Student: The target is the H-type lectin domain-containing protein from Fusobacterium mortiferum.

Target sequence: LGIEIKIGRLENITNAKTGKLIFSSPFIKKNIVVLTSQSLRTEKASNIDNILQVTNVTSTYFTYYSQDVGGVSGTMSFDWIAIGI

Starting minibinder: MKNILILIKIRKDKKTGLSKISVAKRELKKKKFFKIIFEREIKNDNLKKDEIKFAFNIPANLTSKQLEIVKKLLEKALEKQPEFREIFKEIIS

The predicted pose of the binder on its target:
């Protein structure tokens, strides 16, 4: 088979803490591309720039870290797509 | 294995009412700063949110053929967000 795709969403993850998402099944393909998408709620938007980083990717999981550039702690949510090729 | 991180931000400036798209990249495990690739103003947008971010973790060793496959799949995934389509193609090309 040519391409493997997995999708999901993580809600209310803690900023400034490494997290791990374990895939529902392992990828067979060697090269894995991960896309994440995040939005701020309009009523609580701020000048502080939180950057979600995908810090490691393997066939069974990826790790992530939402770095708080402005020093404000809290939570965030994101959608993800993982593509094995 | 080396990966490239790409960050796309769209942020509405409440003072002007205009939105700005910023695209930046860096290599994973390198210095913490993202290098901005380009920025432009979005004058007539329908964004409901003050800020939207997309982040990509892409293996640096993909072939051109593999990159084209990834590009097409991501274009389909963003199909409902047409304001990003043109800019996304420039980033991954």
């Amino acid at each position: 088979l040519g391409i493997e795709i997995k999708i999901g969403r993580l809600e209310n993850i803690t900023n400034a803490k490494t997290g791990k998402l374990i895939f529902s099944s392992p990828f067979i393909k060697k090269n894995i591309v991960v896309l994440t998408s995040q939005s701020l709620r309009t009523e609580k938007a701020s000048n502080i720039d939180n950057i979600l980083q995908v810090t490691n990717v393997t066939s069974t999981y990826f790790t992530y870290y939402s770095q708080d550039v402005g020093g404000v702690s809290g939570t965030m949510s994101f959608d993800w797509i993982a593509i094995g090729i | 294995m080396k990966n490239i991180l790409i960050l796309i931000k769209i942020r509405k400036d409440k003072k002007t009412g205009l939105s700005k798209i910023s695209v930046a990249k860096r290599e994973l495990k390198k210095k913490k700063f993202f290098k901005i690739i380009f920025e432009r103003e979005i004058k007539n947008d329908n964004l409901k949110k003050d800020e939207i971010k997309f982040a990509f973790n892409i293996p640096a060793n993909l072939t051109s053929k593999q990159l084209e496959i990834v590009k097409k799949l991501l274009e389909k995934a963003l199909e409902k967000q047409p304001e990003f389509r043109e800019i996304f193609k420039e980033i991954i090309s």

Tutor: All structures and binding outcomes here are computed predictions, not experimental measurements.

Student: How does F54→I + A55→N + N57→V + L74→F in the binder affect the bound state?

Tutor: It is predicted to be stabilised, and this becomes the working design. Binder N55 keeps its backbone pairing with target T36 and adds hydrogen bonds to T36 and the backbone of target L52 and V54. Binder V57 gives up a hydrogen bond to target V54 but still lies against it, while binder I54 keeps the old contacts. On the binder's first helix, F74 extends beyond target L35 and I83 to V33 and I81. No replacement can be credited alone.

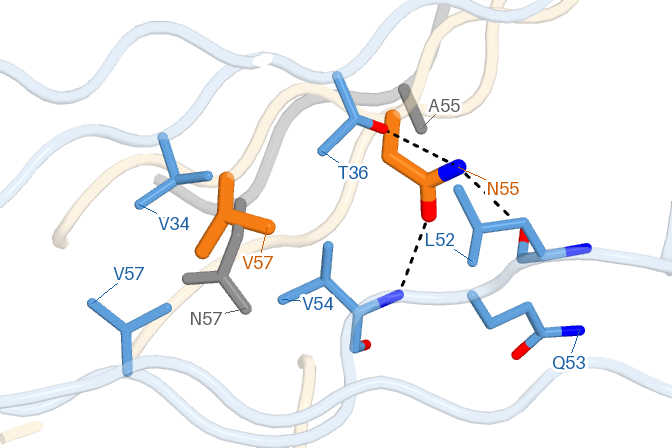
Binder A55→N + N57→V near target V34, T36, L52 and V54, with old side chains gray, new ones orange and target residues blue. Here and below, any dashes link polar atoms that lie close in one sampled model; the discussion ignores those that don't recur across predictions.

Student: Would R26→F + I52→V + I69→S give me a better binder?

Tutor: No, a far worse one is predicted, with no reliable bound arrangement. Phenylalanine cannot reproduce binder R26's hydrogen bond to target Q53, and serine removes the hydrophobic side chain meeting target I85. Either might matter.

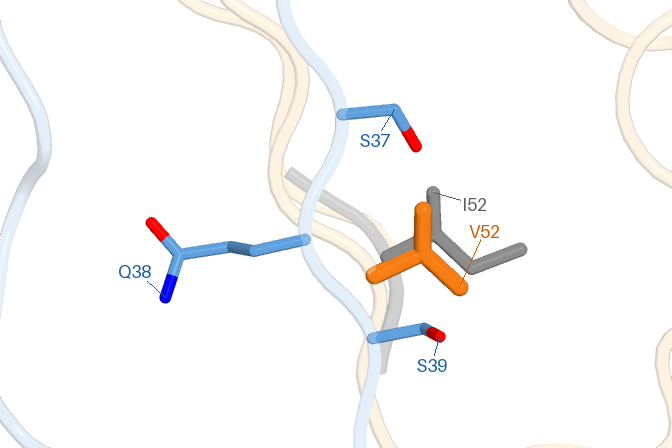
Binder I52→V beside target S37, Q38 and S39.

Student: Which way does binding move with D50→G + E51→D + V57→L?

Tutor: Sharply downward in the prediction, leaving the new contacts uncertain. Glycine may loosen the binder strand beside E51's backbone pairing with target L40, and leucine may crowd the spot where valine meets target V54 and V57.

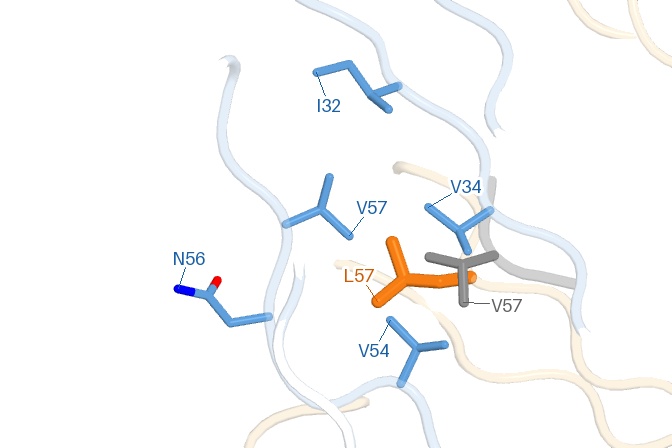
Binder V57→L near target V34, V54 and V57.

Student: Does K9→Y + I54→N + N55→I + I69→W impair binding?

Tutor: Yes, predicted binding suffers severely, and the binder cannot be placed with confidence. Isoleucine lacks binder N55's hydrogen-bonding amide, while asparagine at 54 would put a polar group against target L35. Both are plausible causes.

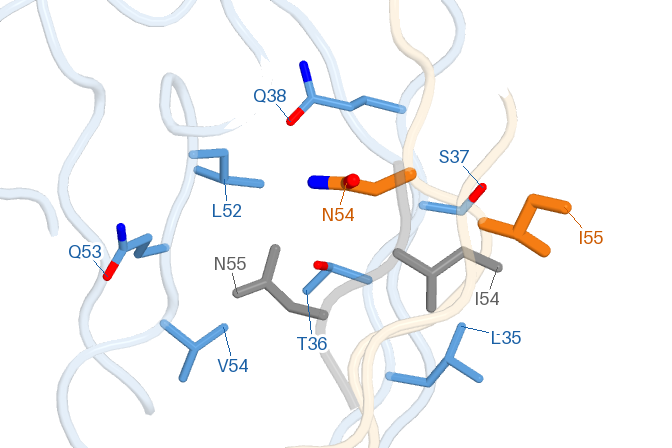
Binder N55→I + I54→N, laid onto the earlier pose, near target L35, T36, L52 and V54.

Student: What does L5→P + K53→M + I54→S + Q66→Y do to the bound state?

Tutor: The prediction is strong destabilisation, without a convincing complex. Proline could disrupt the binder's first strand, and serine offers target L35 much less hydrophobic surface than binder I54 does.

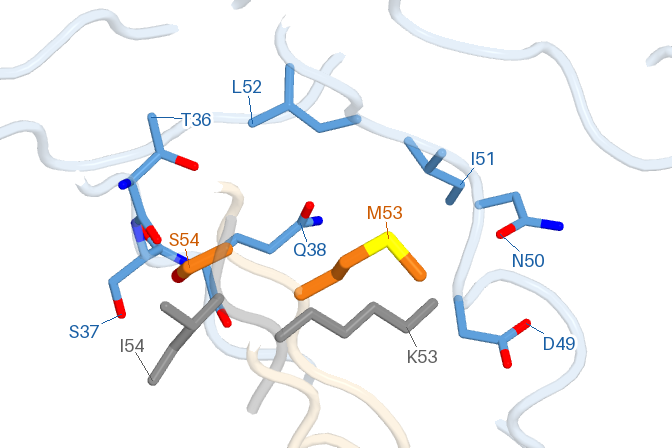
Binder K53→M + I54→S, overlaid on the earlier pose, near target S37, Q38 and I51.

Student: Would ordering N3→I + E51→S + F74→L get me a better binder?

Tutor: No, it is expected to be much worse, and its placement is unresolved. The shorter side chains might weaken binder E51's contact with target L40 and binder F74's with target V33 and I81, but the cause is unclear.

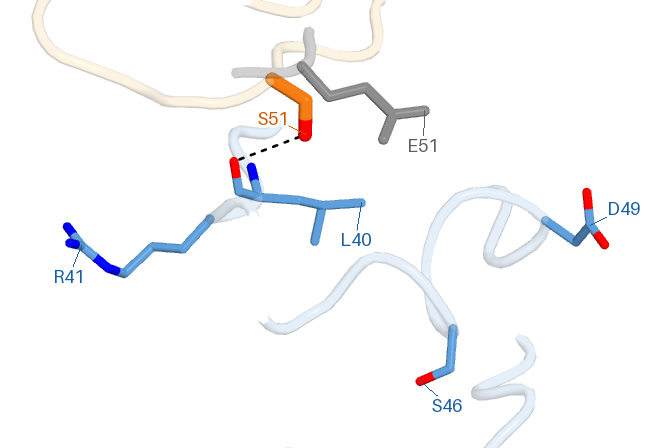
Binder E51→S near target L40 and R41.

Student: In which direction does K53→Q + F56→M + I92→L shift binding?

Tutor: Upward: predicted binding improves, and all three enter the working design. Binder Q53 retains backbone pairing with target Q38 while its side chain settles against target I51. Binder M56 keeps target L35 but loses V33, and binder position 92 makes no lasting contact either way. The I51 contact may help, though it is not isolated.

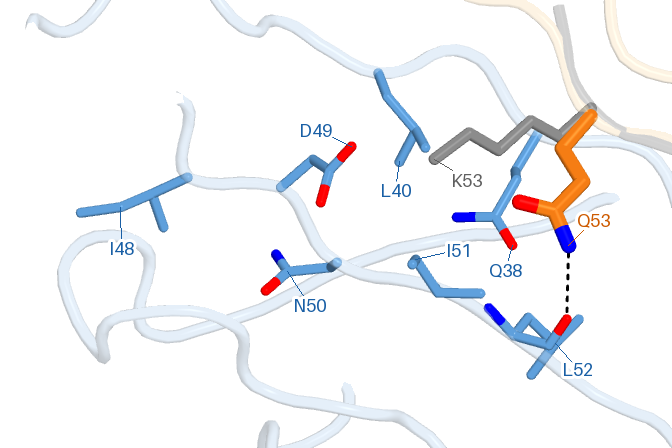
Binder K53→Q among target Q38, L40 and I51.

Student: Does V70→A + A77→H weaken binding?

Tutor: No, modelled binding is about the same, so the working design stays. Binder A70 largely lets go of target V33, whereas binder H77 reaches target I81, which alanine only grazes. Loss and gain may cancel.

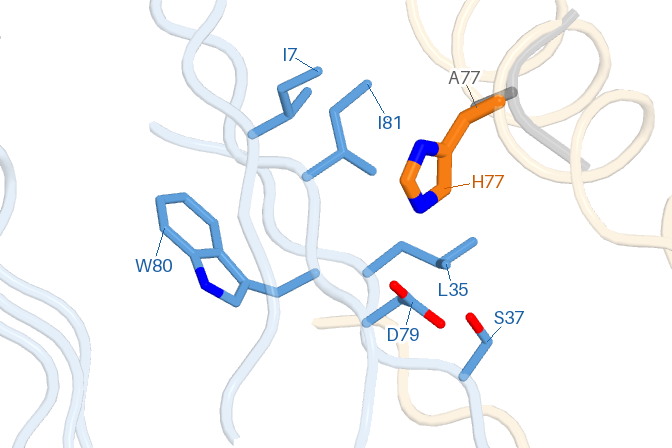
Binder A77→H near target L35 and I81.

Student: How would you characterise the bound state with M1→Q + F74→L?

Tutor: Essentially unaltered in the prediction, and neither replacement is kept. Binder Q1 gains a hydrogen bond to target N31, while binder L74 holds target L35 and I83 but loses V33 and I81. An aromatic ring at 74 therefore seems dispensable here.

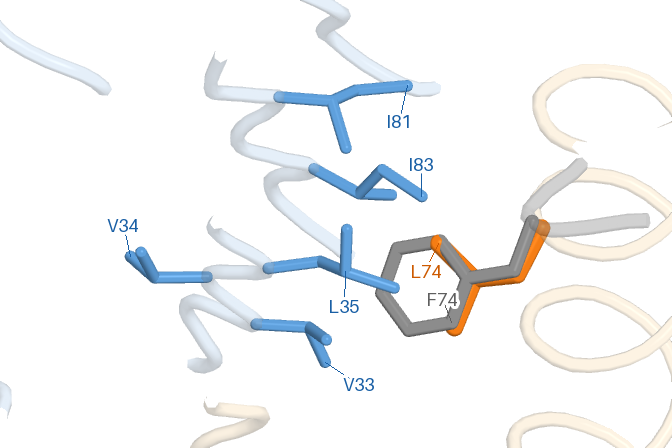
Binder F74→L facing target V33, L35, I81 and I83.

Student: Would K14→E + K29→M improve on the working design?

Tutor: No, it gives a worse predicted binder. Methionine loses binder K29's hydrogen bond and packing with target N56, and neighbouring binder L28 loses N56 too. That suggests a polar partner suits this spot, although reversing binder K14's charge near target E43 could also contribute.

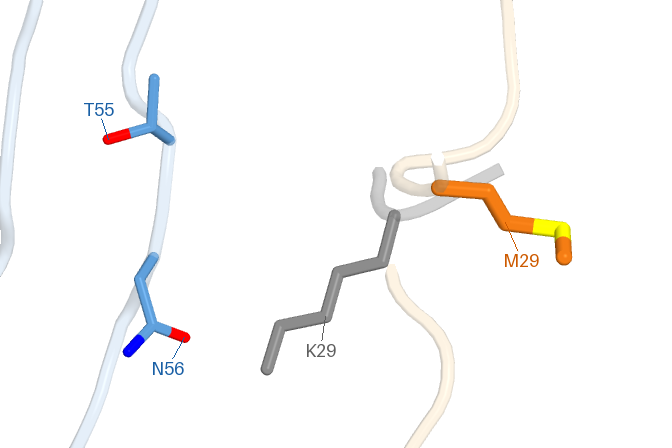
Binder K29→M beside target T55 and N56.

Student: Where does binding go with I54→V + L73→A + F74→N?

Tutor: Downward, according to the prediction. Binder position 54 loses target L35, position 73 loses target I5, and polar N74 only brushes the patch that phenylalanine covers. Poorer burial of this hydrophobic target surface is a likely explanation.

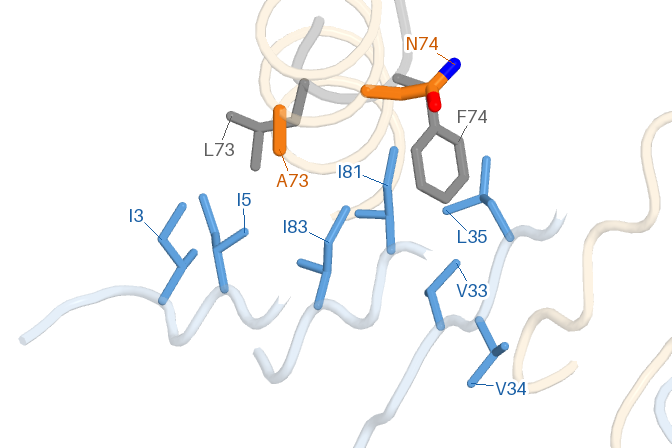
Binder F74→N + L73→A opposite target I5, L35, I81 and I83.

Student: Is binding impaired by Q66→N + F84→D?

Tutor: No, it is predicted to stay roughly level, and the working design is unchanged. Binder N66 still meets target I85. Binder position 84, previously without a stable contact, now hydrogen-bonds to target S37, but binder I54 loses that same residue, perhaps offsetting the gain.

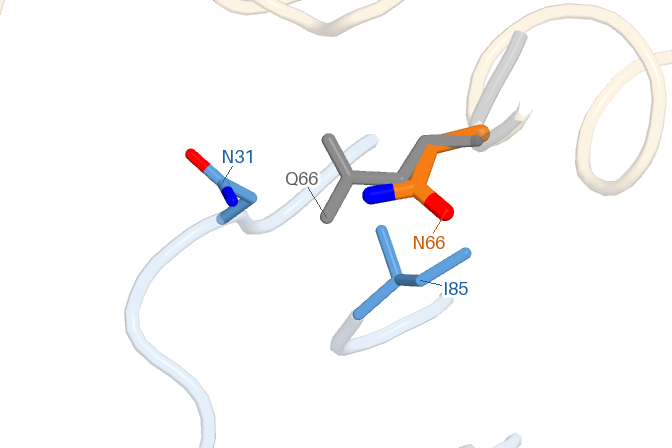
Binder Q66→N near target N31 and I85.

Student: What is the impact of L28→M + K49→E + I69→M + L73→A on the bound state?

Tutor: It is computed to be destabilised. Binder positions 28, 49 and 69 keep their partners, but A73 trades target I5 for I3, and binder N55 loses its hold on target V54. Both steps containing L73→A fare worse, which suggests, without proving, that leucine's bulk matters.

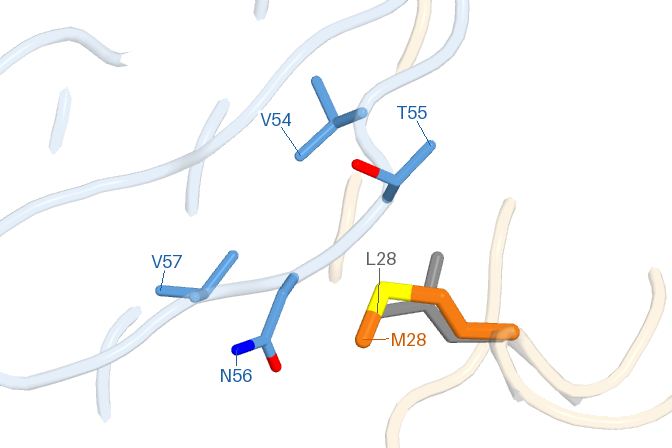
Binder L28→M beside target T55 and N56.

Student: Would K49→E + I52→Q give me a better binder than I have now?

Tutor: Yes, a better one is predicted, and it becomes the working design. Binder E49 extends from target S39 to L40 and R41, where a negative charge plausibly suits the arginine. Binder Q52 hydrogen-bonds to target S37, whereas isoleucine only skims this polar stretch. Either or both may be responsible.

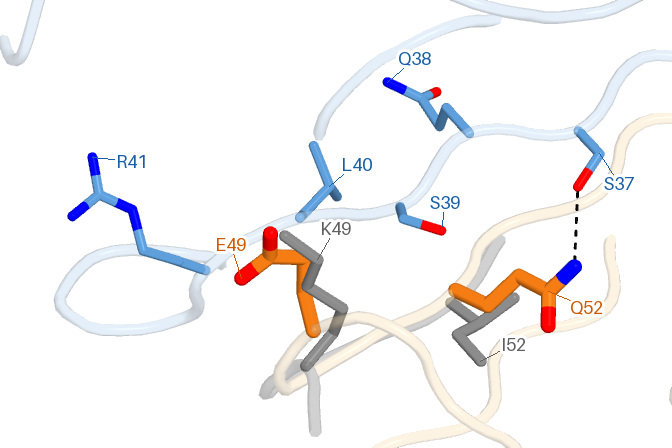
Binder K49→E + I52→Q along target S37, S39, L40 and R41.

Student: For A24→I + L62→K, what is the direction of any change?

Tutor: Steeply downward for predicted binding, with no dependable docked position. Lysine puts a charge where binder L62 rests against target N31. Binder A24 has no persistent target contact, so any harm from isoleucine might come through the binder's own fold.

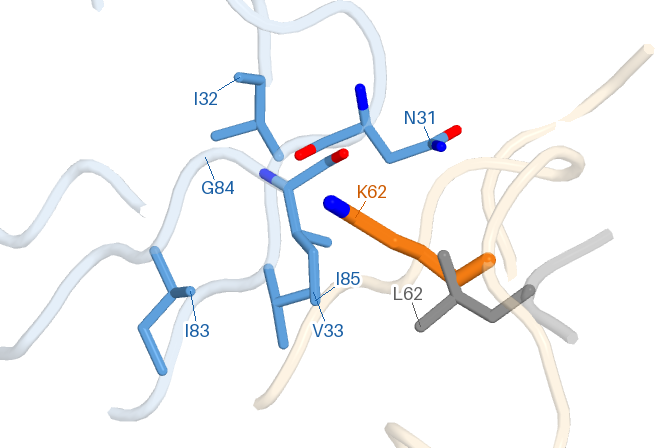
Binder L62→K, superimposed on the earlier pose, near target N31, V33 and I85.

Student: Does Q53→K + I54→F impair binding?

Tutor: Yes, heavily, in the prediction. Both restore starting residues. Binder K53 keeps its backbone pairing but exchanges target L40 and I51 for contacts with Q38 and N50. Binder F54 still meets target L35 and S37, yet binder Q52 loses its hydrogen bond to S37. The larger side chains may fit this strand less well.

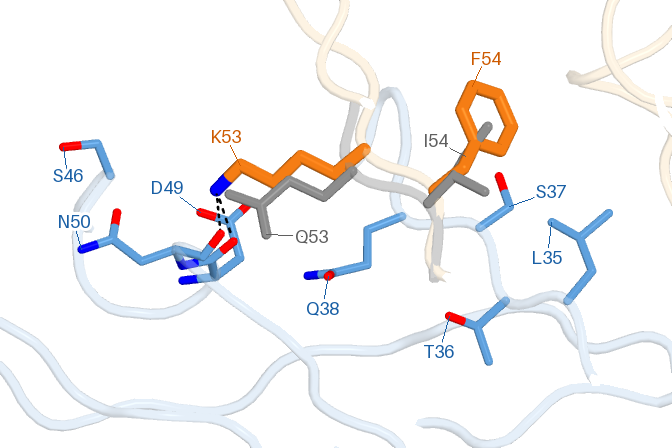
Binder Q53→K + I54→F near target L35, S37, Q38 and N50.

Student: How does the bound state respond to R11→H + E49→R + E51→K + F88→L?

Tutor: The modelled complex is destabilised. Binder position 49 loses target R41, and binder D50 loses hydrogen bonds to target L40 and T42, although binder K51 keeps the pairing with L40. Added positive charge near target R41 may be unfavourable.

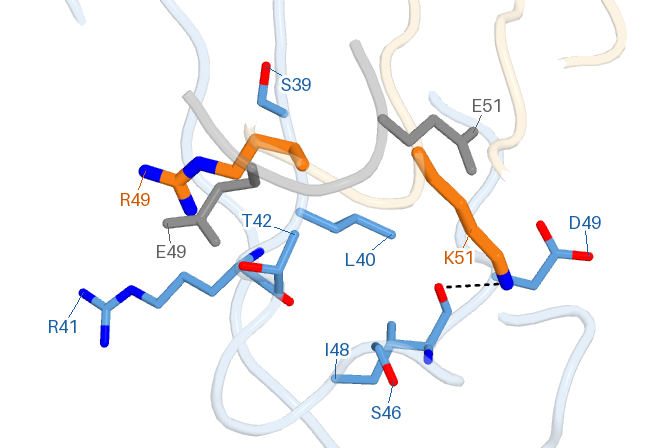
Binder E51→K + E49→R near target L40, R41 and T42.

Student: Which design comes out best overall?

Tutor: The one carrying K49→E + I52→Q + K53→Q + F54→I + A55→N + F56→M + N57→V + L74→F + I92→L. It is predicted to bind far better than the start, with a confidently modelled interface.

Final sequence: MKNILILIKIRKDKKTGLSKISVAKRELKKKKFFKIIFEREIKNDNLKEDEQQINMVIPANLTSKQLEIVKKLFEKALEKQPEFREIFKEILS

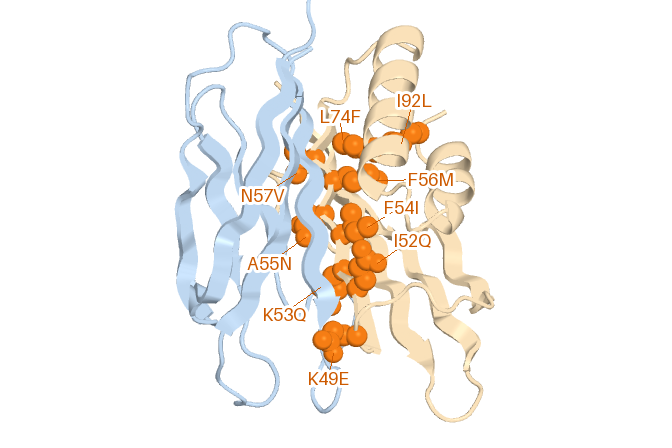
The whole final complex, with the target pale blue, the binder pale orange and side chains that differ from the start as orange spheres.

Student: What does this target want from a binder?

Tutor: The predictions favour a binder strand, positions 50 to 57, pairing backbone to backbone with target V34, T36, Q38 and L40. Along it, they favour amides at 52, 53 and 55, and moderately sized hydrophobic residues at 54 and 56 against target L35, and at 57 against target V54 and V57. Nearby, they favour an acidic binder residue at 49 beside target R41, and hydrogen-bonding side chains at 26 and 29 for target Q53 and N56. On the binder's helix, substantial hydrophobic residues at 69, 73 and 74 cover the target patch that includes I5, L35, I83 and I85.

They disfavour small or polar residues on that patch, polar residues or phenylalanine at binder position 54, losing the amide at 55, positive charge at 49, 51 or 62, and glycine or proline in the strands. Because every step combines replacements, these preferences for individual positions remain inferences.